Scientist: What stands out on this target site is a phenylalanine on a helix, a greasy ring in a surface crowded with charge. The target is ribose 5-phosphate isomerase from Bacillota, possibly one domain of it, and the binder is a 92-residue minibinder.
Target sequence: MSNYFNDKRGQYEKIINILCEYKGINREKLLEILKDKECKYLFFLLIKKYGCDDMKMIQQDFPSINTKNINSNFRKAREKILLNTKIRNMYFEAENVLEKIE
Starting binder: DLIGPIEVYVLEFDGDDFTVRLYPAKRVRIEASRDRVTVTLRLRDTGETLTYSAPRSRSTIENLPPQGRRQLIMVKLGNIELLVVRRLSASQ

The two are predicted to dock like this:
Amino acid sequence: MSNYFNDKRGQYEKIINILCEYKGINREKLLEILKDKECKYLFFLLIKKYGCDDMKMIQQDFPSINTKNINSNFRKAREKILLNTKIRNMYFEAENVLEKIE
Amino acid sequence: DLIGPIEVYVLEFDGDDFTVRLYPAKRVRIEASRDRVTVTLRLRDTGETLTYSAPRSRSTIENLPPQGRRQLIMVKLGNIELLVVRRLSASQ
């Protein structure tokens, strides 16, 4: 059986890769994900959707993120799913990619 | 009734503010009678039923263009908006 921490780390890395590809950046530039509101909202939506929101894991890449940041941004991102067609479409496209990758 | 993996986003306005709740559902019924529009959700995890209703004159039902393999329905019930997101099977 897979280790559950390794499974969540793998999902987290897939999410990071999708967002980096969307922005056209290397993983070394992953901090730029949080500078773009659309990618930021997608990041928080996806980590919550797939349960990859472990603080120790995320803080290795984003040291300034805390639980308040995650929850606040997730709540705002849920609003965008309902109210913003562009963000809604980007989120569903990311879901399609993640669920097709075994 | 709409059946399958469904997510329903429910927006409620409170003055100038609003909140959005997300309900995973296994069944959604949207009924329009002469007088009222009613949306009934059967929740996936608990099996509980949530019901939202408003007078027909303060209600709309709009089928949005599908997104990928998702059926999208926007329902407005007075000061409440619901976005129903139903995943379609690969054979649809």
């Amino acid at each position: 059986m897979s280790n559950y921490f390794n499974d969540k780390r793998g999902q987290y890395e897939k999410i990071i890769n999708i967002l980096c590809e969307y922005k056209g950046i290397n993983r070394e530039k992953l901090l730029e994900i949080l500078k773009d509101k659309e990618c930021k909202y997608l990041f928080f939506l996806l980590i919550k959707k797939y349960g990859c929101d472990d603080m120790k894991m995320i803080q290795q890449d984003f040291p300034s993120i805390n639980t308040k940041n995650i929850n606040s941004n997730f709540r705002k991102a849920r609003e965008k799913i309902l109210l913003n067609t562009k963000i809604r479409n980007m989120y569903f496209e990311a879901e399609n990619v993640l669920e097709k990758i075994e | 009734d709409l059946i399958g993996p469904i997510e329903v986003y429910v927006l409620e306005f409170d003055g100038d503010d609003f909140t959005v709740r997300l309900y995973p559902a296994k069944r959604v019924r949207i009924e329009a009678s002469r007088d009222r529009v009613t949306v009934t959700l059967r929740l996936r995890d608990t099996g509980e039923t949530l019901t939202y209703s408003a007078p027909r004159s303060r209600s709309t039902i709009e089928n949005l263009p599908p997104q990928g393999r998702r059926q999208l329905i926007m329902v407005k019930l007075g000061n409440i908006e619901l976005l129903v997101v139903r995943r379609l099977s690969a054979s649809q």
The phenylalanine is F92. What surrounds it?

Colleague: Helices carrying basic residues such as K49, R75, R78 and R88, acidic ones such as E79, E95 and E99, and leucines L82 and L83. A binder has to match charge and grease together. Poses and outcomes alike are computed predictions, with no binding measured. The starting design's predicted pose is too uncertain to read contacts from.

Scientist: Take Y9 on the binder's first strand. What does Y9E do?

Colleague: It is predicted to impair binding, so the starting design remains the running best. Neither version has a pose reliable enough to show what residue 9 meets, so the contacts offer no explanation.

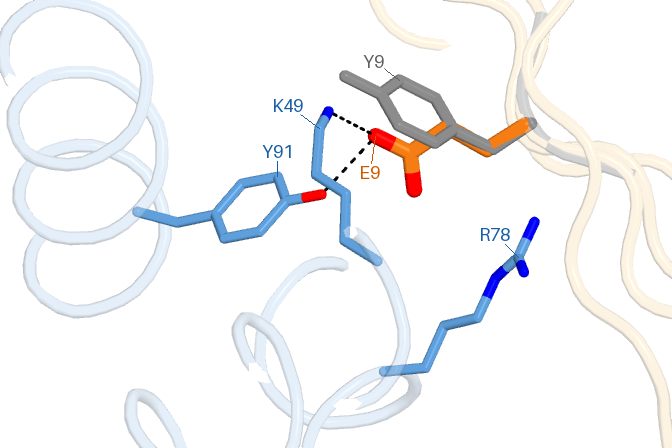
Close-up of Y9E, with the old side chain in gray, the new one in orange and the target's K49, R78 and Y91 in blue; the old binder is laid onto the new pose. Here and below, any dashes link polar atoms that lie close in one sampled model; only those that persist from model to model count as bonds in the text.

Scientist: And V20E/R70H, one replacement on strand 2 and one on strand 6?

Colleague: This mutant is also expected to be a weaker binder than the start, and it is dropped. Again no trustworthy contacts exist before or after, so neither the new acid at 20 nor the histidine at 70 can be singled out.

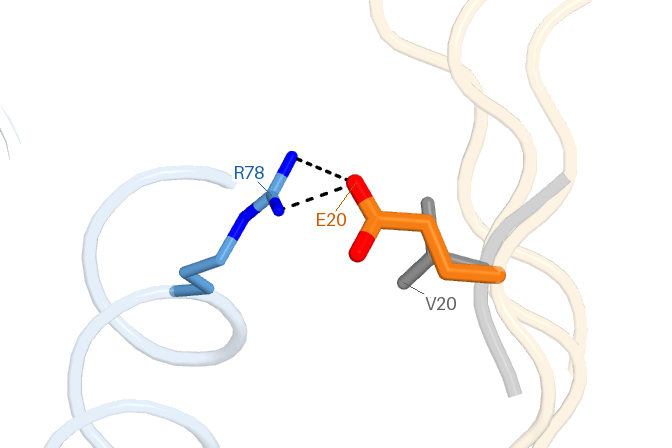
Close-up of V20E near the target's R78, with the old binder laid onto the new pose.

Scientist: Now Y9E/F18M/E81R, still on the starting design. That touches strands 1, 2 and 7.

Colleague: Together they are predicted to improve binding, and this mutant becomes the running best. Contacts can now be read: the binder's E9 forms a salt bridge with the target's R78 and lies against L82, M18 rests on R75, and R81 just grazes L82. Opposite charges at E9 and R78 probably help, but Y9E alone does worse on the start, so the gain belongs to the trio.

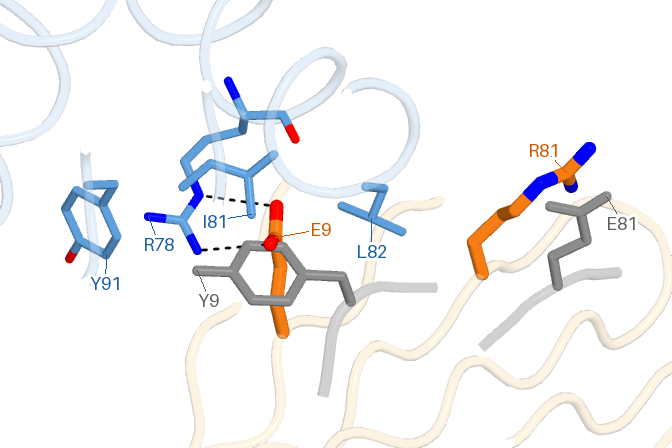
Close-up of Y9E and E81R with the target's R78, I81, L82 and Y91.

Scientist: On that background, what about L72E/R81F, on strands 6 and 7?

Colleague: A large predicted loss; the running best stands. Before the change, the binder's L72 sits against the target's F92 and R81 grazes L82. Afterwards neither position has a dependable contact. An acid is a poor substitute for leucine beside an aromatic ring, which may contribute, though the pair can't be separated.

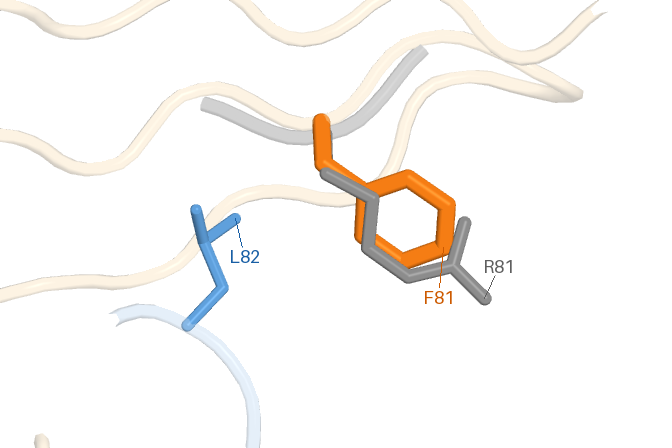
Close-up of R81F near the target's L82, with the variant laid onto the earlier design's pose.

Scientist: F13Y adds a single hydroxyl on strand 1. Does it matter?

Colleague: It is expected to enhance affinity greatly, and it is carried forward. The binder's F13 has no lasting contact with the target, whereas Y13 hydrogen-bonds to E79. R81 also comes to rest on the target's L83. The likely reason is the hydroxyl, which gives the ring a polar group to offer a charged glutamate.

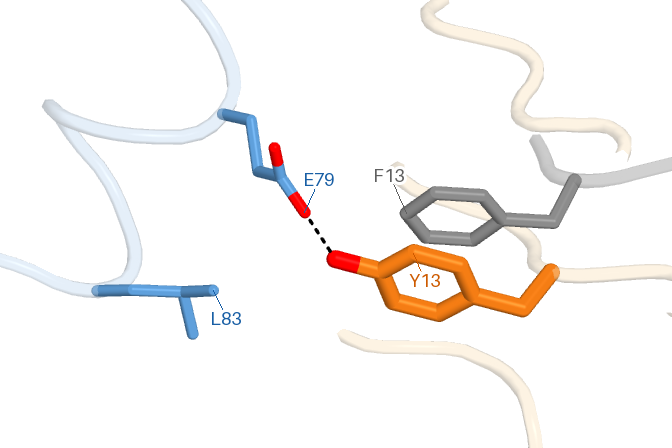
Close-up of F13Y with the target's E79 and L83.

Scientist: Next, L72Q/R81T/L82I, on strands 6 and 7.

Colleague: Binding is predicted to be impaired, so the running best keeps its place. The binder's L72 gives up its packing against the target's F92, and Q72 hydrogen-bonds to R88 instead. R81 leaves L83, while T81 lies on L82; residue 82 only brushes L82 either way. Perhaps one polar contact doesn't repay the lost greasy one, but three replacements arrive together.

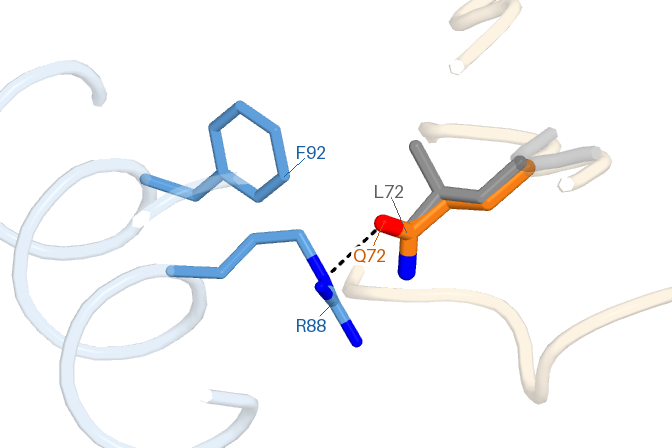
Close-up of L72Q with the target's R88 and F92.

Scientist: M18F/M74Q puts phenylalanine back on strand 2 and a polar residue on strand 6. How does it fare?

Colleague: It is expected to be a stronger binder and becomes the running best. At 18 the listed contacts don't change: the backbone hydrogen-bonds to the target's R75, and the side chain covers R75 and E79. At 74, methionine's packing on L82 gives way to a hydrogen bond from the glutamine side chain to L82's backbone. The binder's D17 also gains a salt bridge with R75, and R81 moves from L83 to L82. The added polar and charged contacts may explain the gain, without showing which replacement earns it.

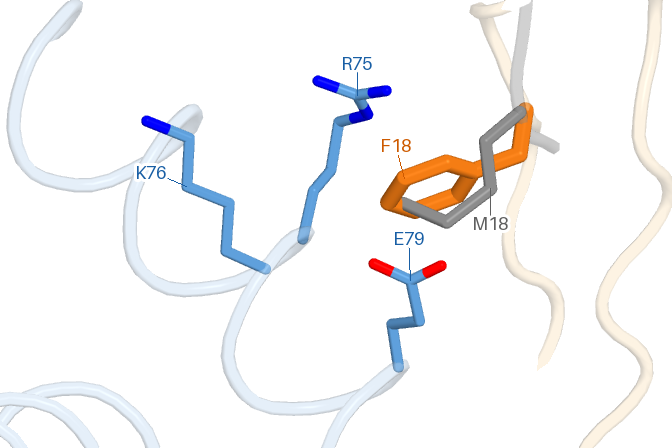
Close-up of M18F with the target's R75, K76 and E79.

Scientist: What about L11M/Q67N, on strand 1 and in the loop before strand 6?

Colleague: A large predicted loss, so neither is kept. The binder's L11 rests on the target's E79 and L82; M11 shifts to F74. Q67 lies against N89 and F92, and N67 keeps both, adds R88 and hydrogen-bonds to N89. R87 also moves away from K49, a like charge. Losing L11's place on L82 may hurt, but these contacts don't account for so large a drop.

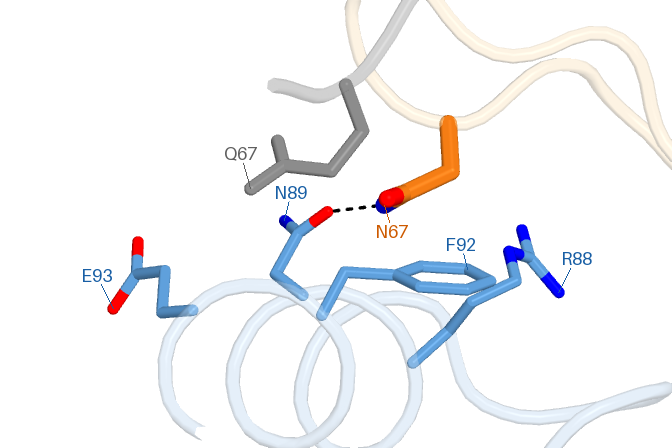
Close-up of Q67N with the target's R88, N89, F92 and E93.

Scientist: P24V sits on strand 2. What happens there?

Colleague: It is predicted to improve binding, and it becomes the running best. Neither P24 nor V24 holds a lasting contact with the target, so any benefit is indirect. Elsewhere, the binder's E7 gains a salt bridge with K49, though it also sits near the like-charged E95. Q67 gains a hydrogen bond to T85's backbone and loses its packing on N89. Valine generally suits a strand better than proline, so a better-formed strand is a plausible reason.

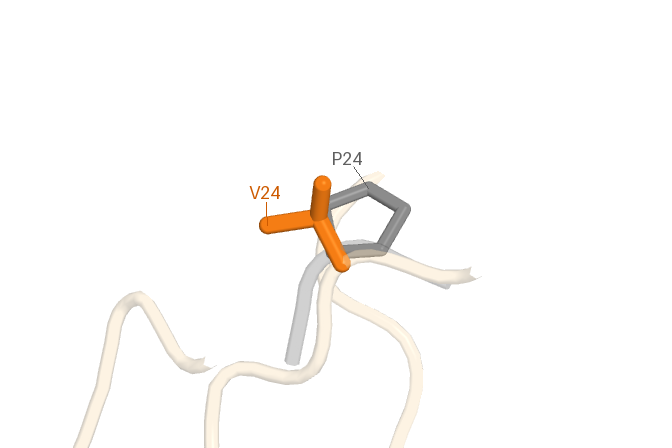
Close-up of P24V, where no target residue is close enough to be drawn.

Scientist: Then E7G, which strips that side chain from strand 1?

Colleague: It is expected to reduce affinity sharply, and E7 stays. The glutamate's salt bridge with the target's K49 can't be made by glycine, and the mutant's pose is too unsure to show what residue 7 does instead. Since this is the only replacement, the loss does trace to position 7, probably through the missing charge.

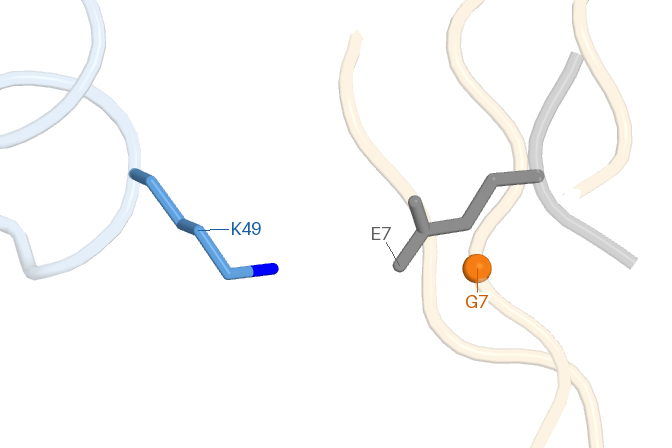
Close-up of E7G with the target's K49.

Scientist: E9P/D17I/F18P changes strands 1 and 2 at three points. And this one?

Colleague: Binding is predicted to be far worse, and the running best holds. P9 still touches the target's L82 but loses R78 and its salt bridge. I17 can't keep D17's salt bridge with R75, and P18 merely skims E79, without F18's backbone hydrogen bond to R75. L11 and Y13 lose their contacts with E79, and L22 leaves R78; V20's new contact with E79 is the one gain. Lost charge pairing and prolines in strands both fit, but their shares are unknown.

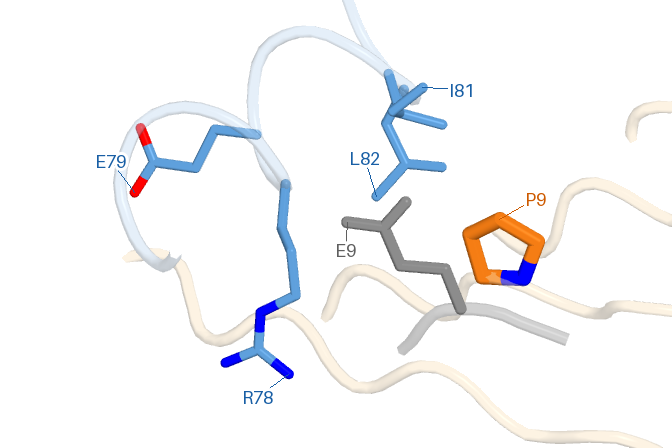
Close-up of E9P with the target's R78, E79, I81 and L82.

Scientist: In the loop, Q67D/G68K?

Colleague: A much weaker binder is expected, so the loop stays as it is. The binder's Q67 hydrogen-bonds to T85's backbone and to R88, and lies on F92; D67 only skims N89 and F92. G68's backbone hydrogen bond to N96 goes too, with nothing lasting from K68. The whole pose shifts, perhaps because lysine's bulk is hard to fit where glycine was, but the pair can't be untangled.

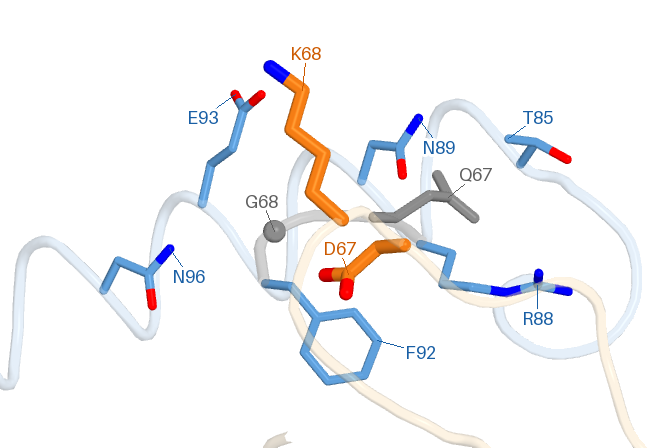
Close-up of Q67D and G68K with the target's T85, R88, N89, F92, E93 and N96.

Scientist: E7R/R87K reverses a charge on strand 1 and keeps one on strand 7. Does that work?

Colleague: No, a large predicted loss, and it isn't adopted. The binder's R7 now faces the target's K49 as a like charge, though it gains a salt bridge with E95. R87 bridges E95 and E99, while K87 only skims E99. The loop also loses Q67's hydrogen bonds to T85 and R88, and G68's to N96. Poorer charge matching is a fair inference, shared between both replacements.

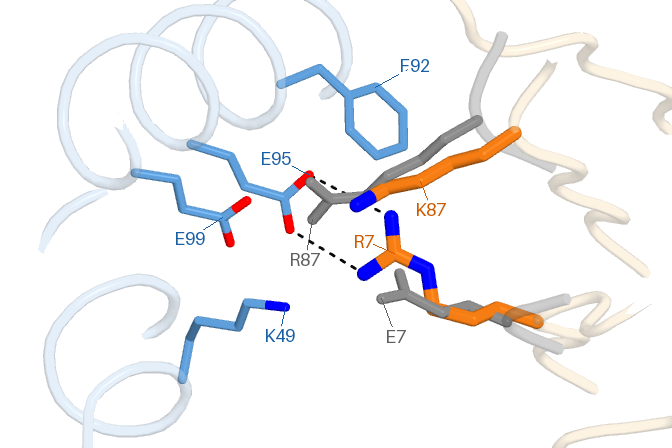
Close-up of E7R and R87K with the target's K49, F92, E95 and E99.

Scientist: F18Y adds a hydroxyl on strand 2. Same benefit as at 13?

Colleague: Predicted binding is essentially unchanged, so F18 stays. Both residues keep the backbone hydrogen bond to the target's R75 and cover R75 and E79. The aromatic ring probably does the work, since the hydroxyl brings no new contact.

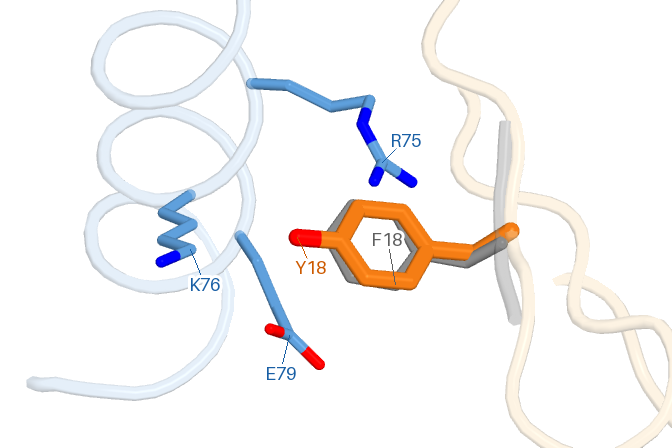
Close-up of F18Y with the target's R75, K76 and E79.

Scientist: E9Y/Q74M/L83Y, on strands 1, 6 and 7?

Colleague: It is predicted to impair binding badly, and the running best is untouched. The binder's E9 has its salt bridge with R78 and its packing on L82, Q74 its hydrogen bond to L82's backbone, and L83 its own packing on L82. None of the three new residues has a contact that can be trusted. Losing E9's charge may matter, but no single replacement can be blamed.

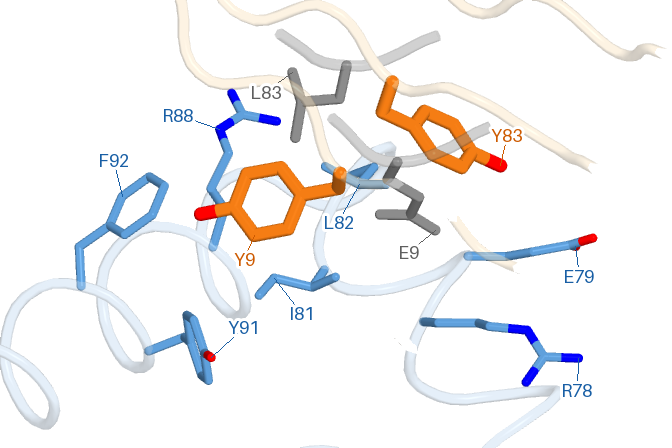
Close-up of E9Y and L83Y with the target's R78, E79, I81, L82, R88, Y91 and F92.

Scientist: L22Q/R69K, on strand 2 and in the loop?

Colleague: Again a large predicted loss, and both are left out. The binder's L22 covers the target's F74 and R78; Q22 keeps only R78. K69 gains packing on E102 and a hydrogen bond to its backbone, where R69 has no lasting contact. Meanwhile Q67 loses T85 and R88, and R81 moves from L82 to L83. Swapping grease for polarity beside F74 may cost binding, though R69K could share the blame.

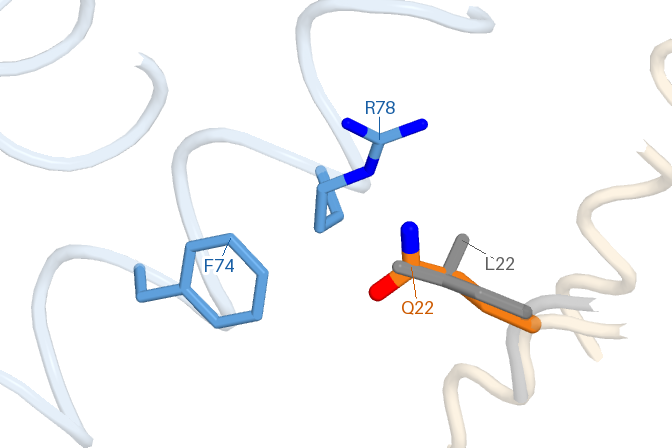
Close-up of L22Q with the target's F74 and R78.

Scientist: And R69N on its own?

Colleague: It is expected to be a weaker binder, so R69 remains. Neither side chain holds a lasting contact with the target. Around it, though, Q67 trades its hydrogen bonds to T85 and R88 for packing on N89, and G68 loses its backbone hydrogen bond to N96. The replacement seems to act by disturbing its neighbors in the loop.

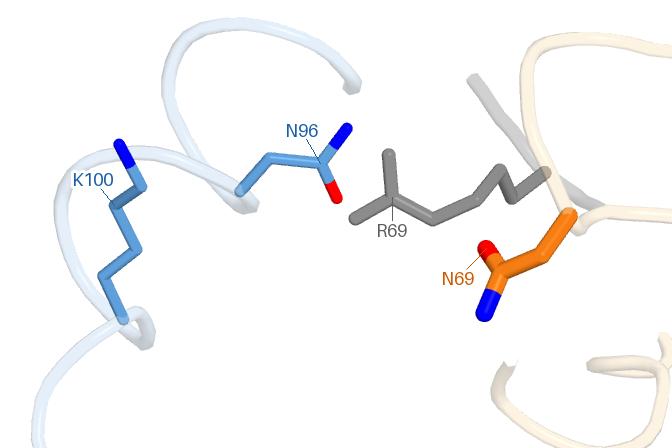
Close-up of R69N with the target's N96 and K100.

Scientist: L64M, in the same loop region?

Colleague: No real change in affinity is predicted, and L64 is kept. Both side chains just graze the target's R88, so one greasy residue seems to serve as well as the other.

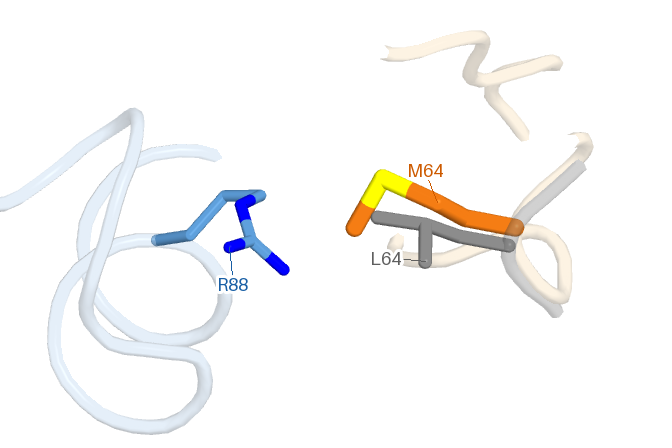
Close-up of L64M with the target's R88.

Scientist: Which design is best overall, then?

Colleague: The one carrying P24V, predicted to bind far better than the start. It differs by Y9E/F13Y/P24V/M74Q/E81R, with F18 back to its original residue.
Final binder: DLIGPIEVEVLEYDGDDFTVRLYVAKRVRIEASRDRVTVTLRLRDTGETLTYSAPRSRSTIENLPPQGRRQLIQVKLGNIRLLVVRRLSASQ

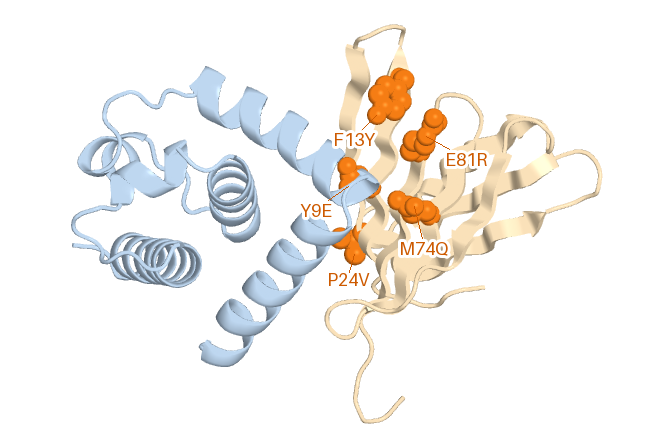
The whole final complex, with the target in pale blue, the binder in pale orange and the side chains that differ from the start as orange spheres.

Scientist: So what does this target want from a binder?

Colleague: The predictions favor charge matched to charge around a greasy core. On strand 1, keep an acid at 7 for K49; glycine alone is costly there. An acid at 9 suits R78, but only in the right background, since Y9E by itself loses on the start. Tyrosine at 13, reaching E79, has the clearest support, because that replacement is tested alone.

On strand 2, D17 pairs with R75, and 18 wants an aromatic ring, with phenylalanine and tyrosine equally good. Leucines at 11, 22 and 72 cover L82, F74 and F92; every polar or acidic replacement tried at 22 or 72 loses, though always in company. On strand 7, L83 adds grease against L82, and R87 answers E95 and E99. On strand 6, R70 also pairs with E95 and lies on F92, while Q74 holds L82's backbone.

In the loop, leave Q67, G68 and R69 alone: changes there lose, and R69N does so by itself. Avoid proline in the strands, reversed charges facing K49, and polar side chains where leucine meets the target's rings. Where replacements came together, treat these as leads to test singly. Whether any of these designs really binds remains unknown.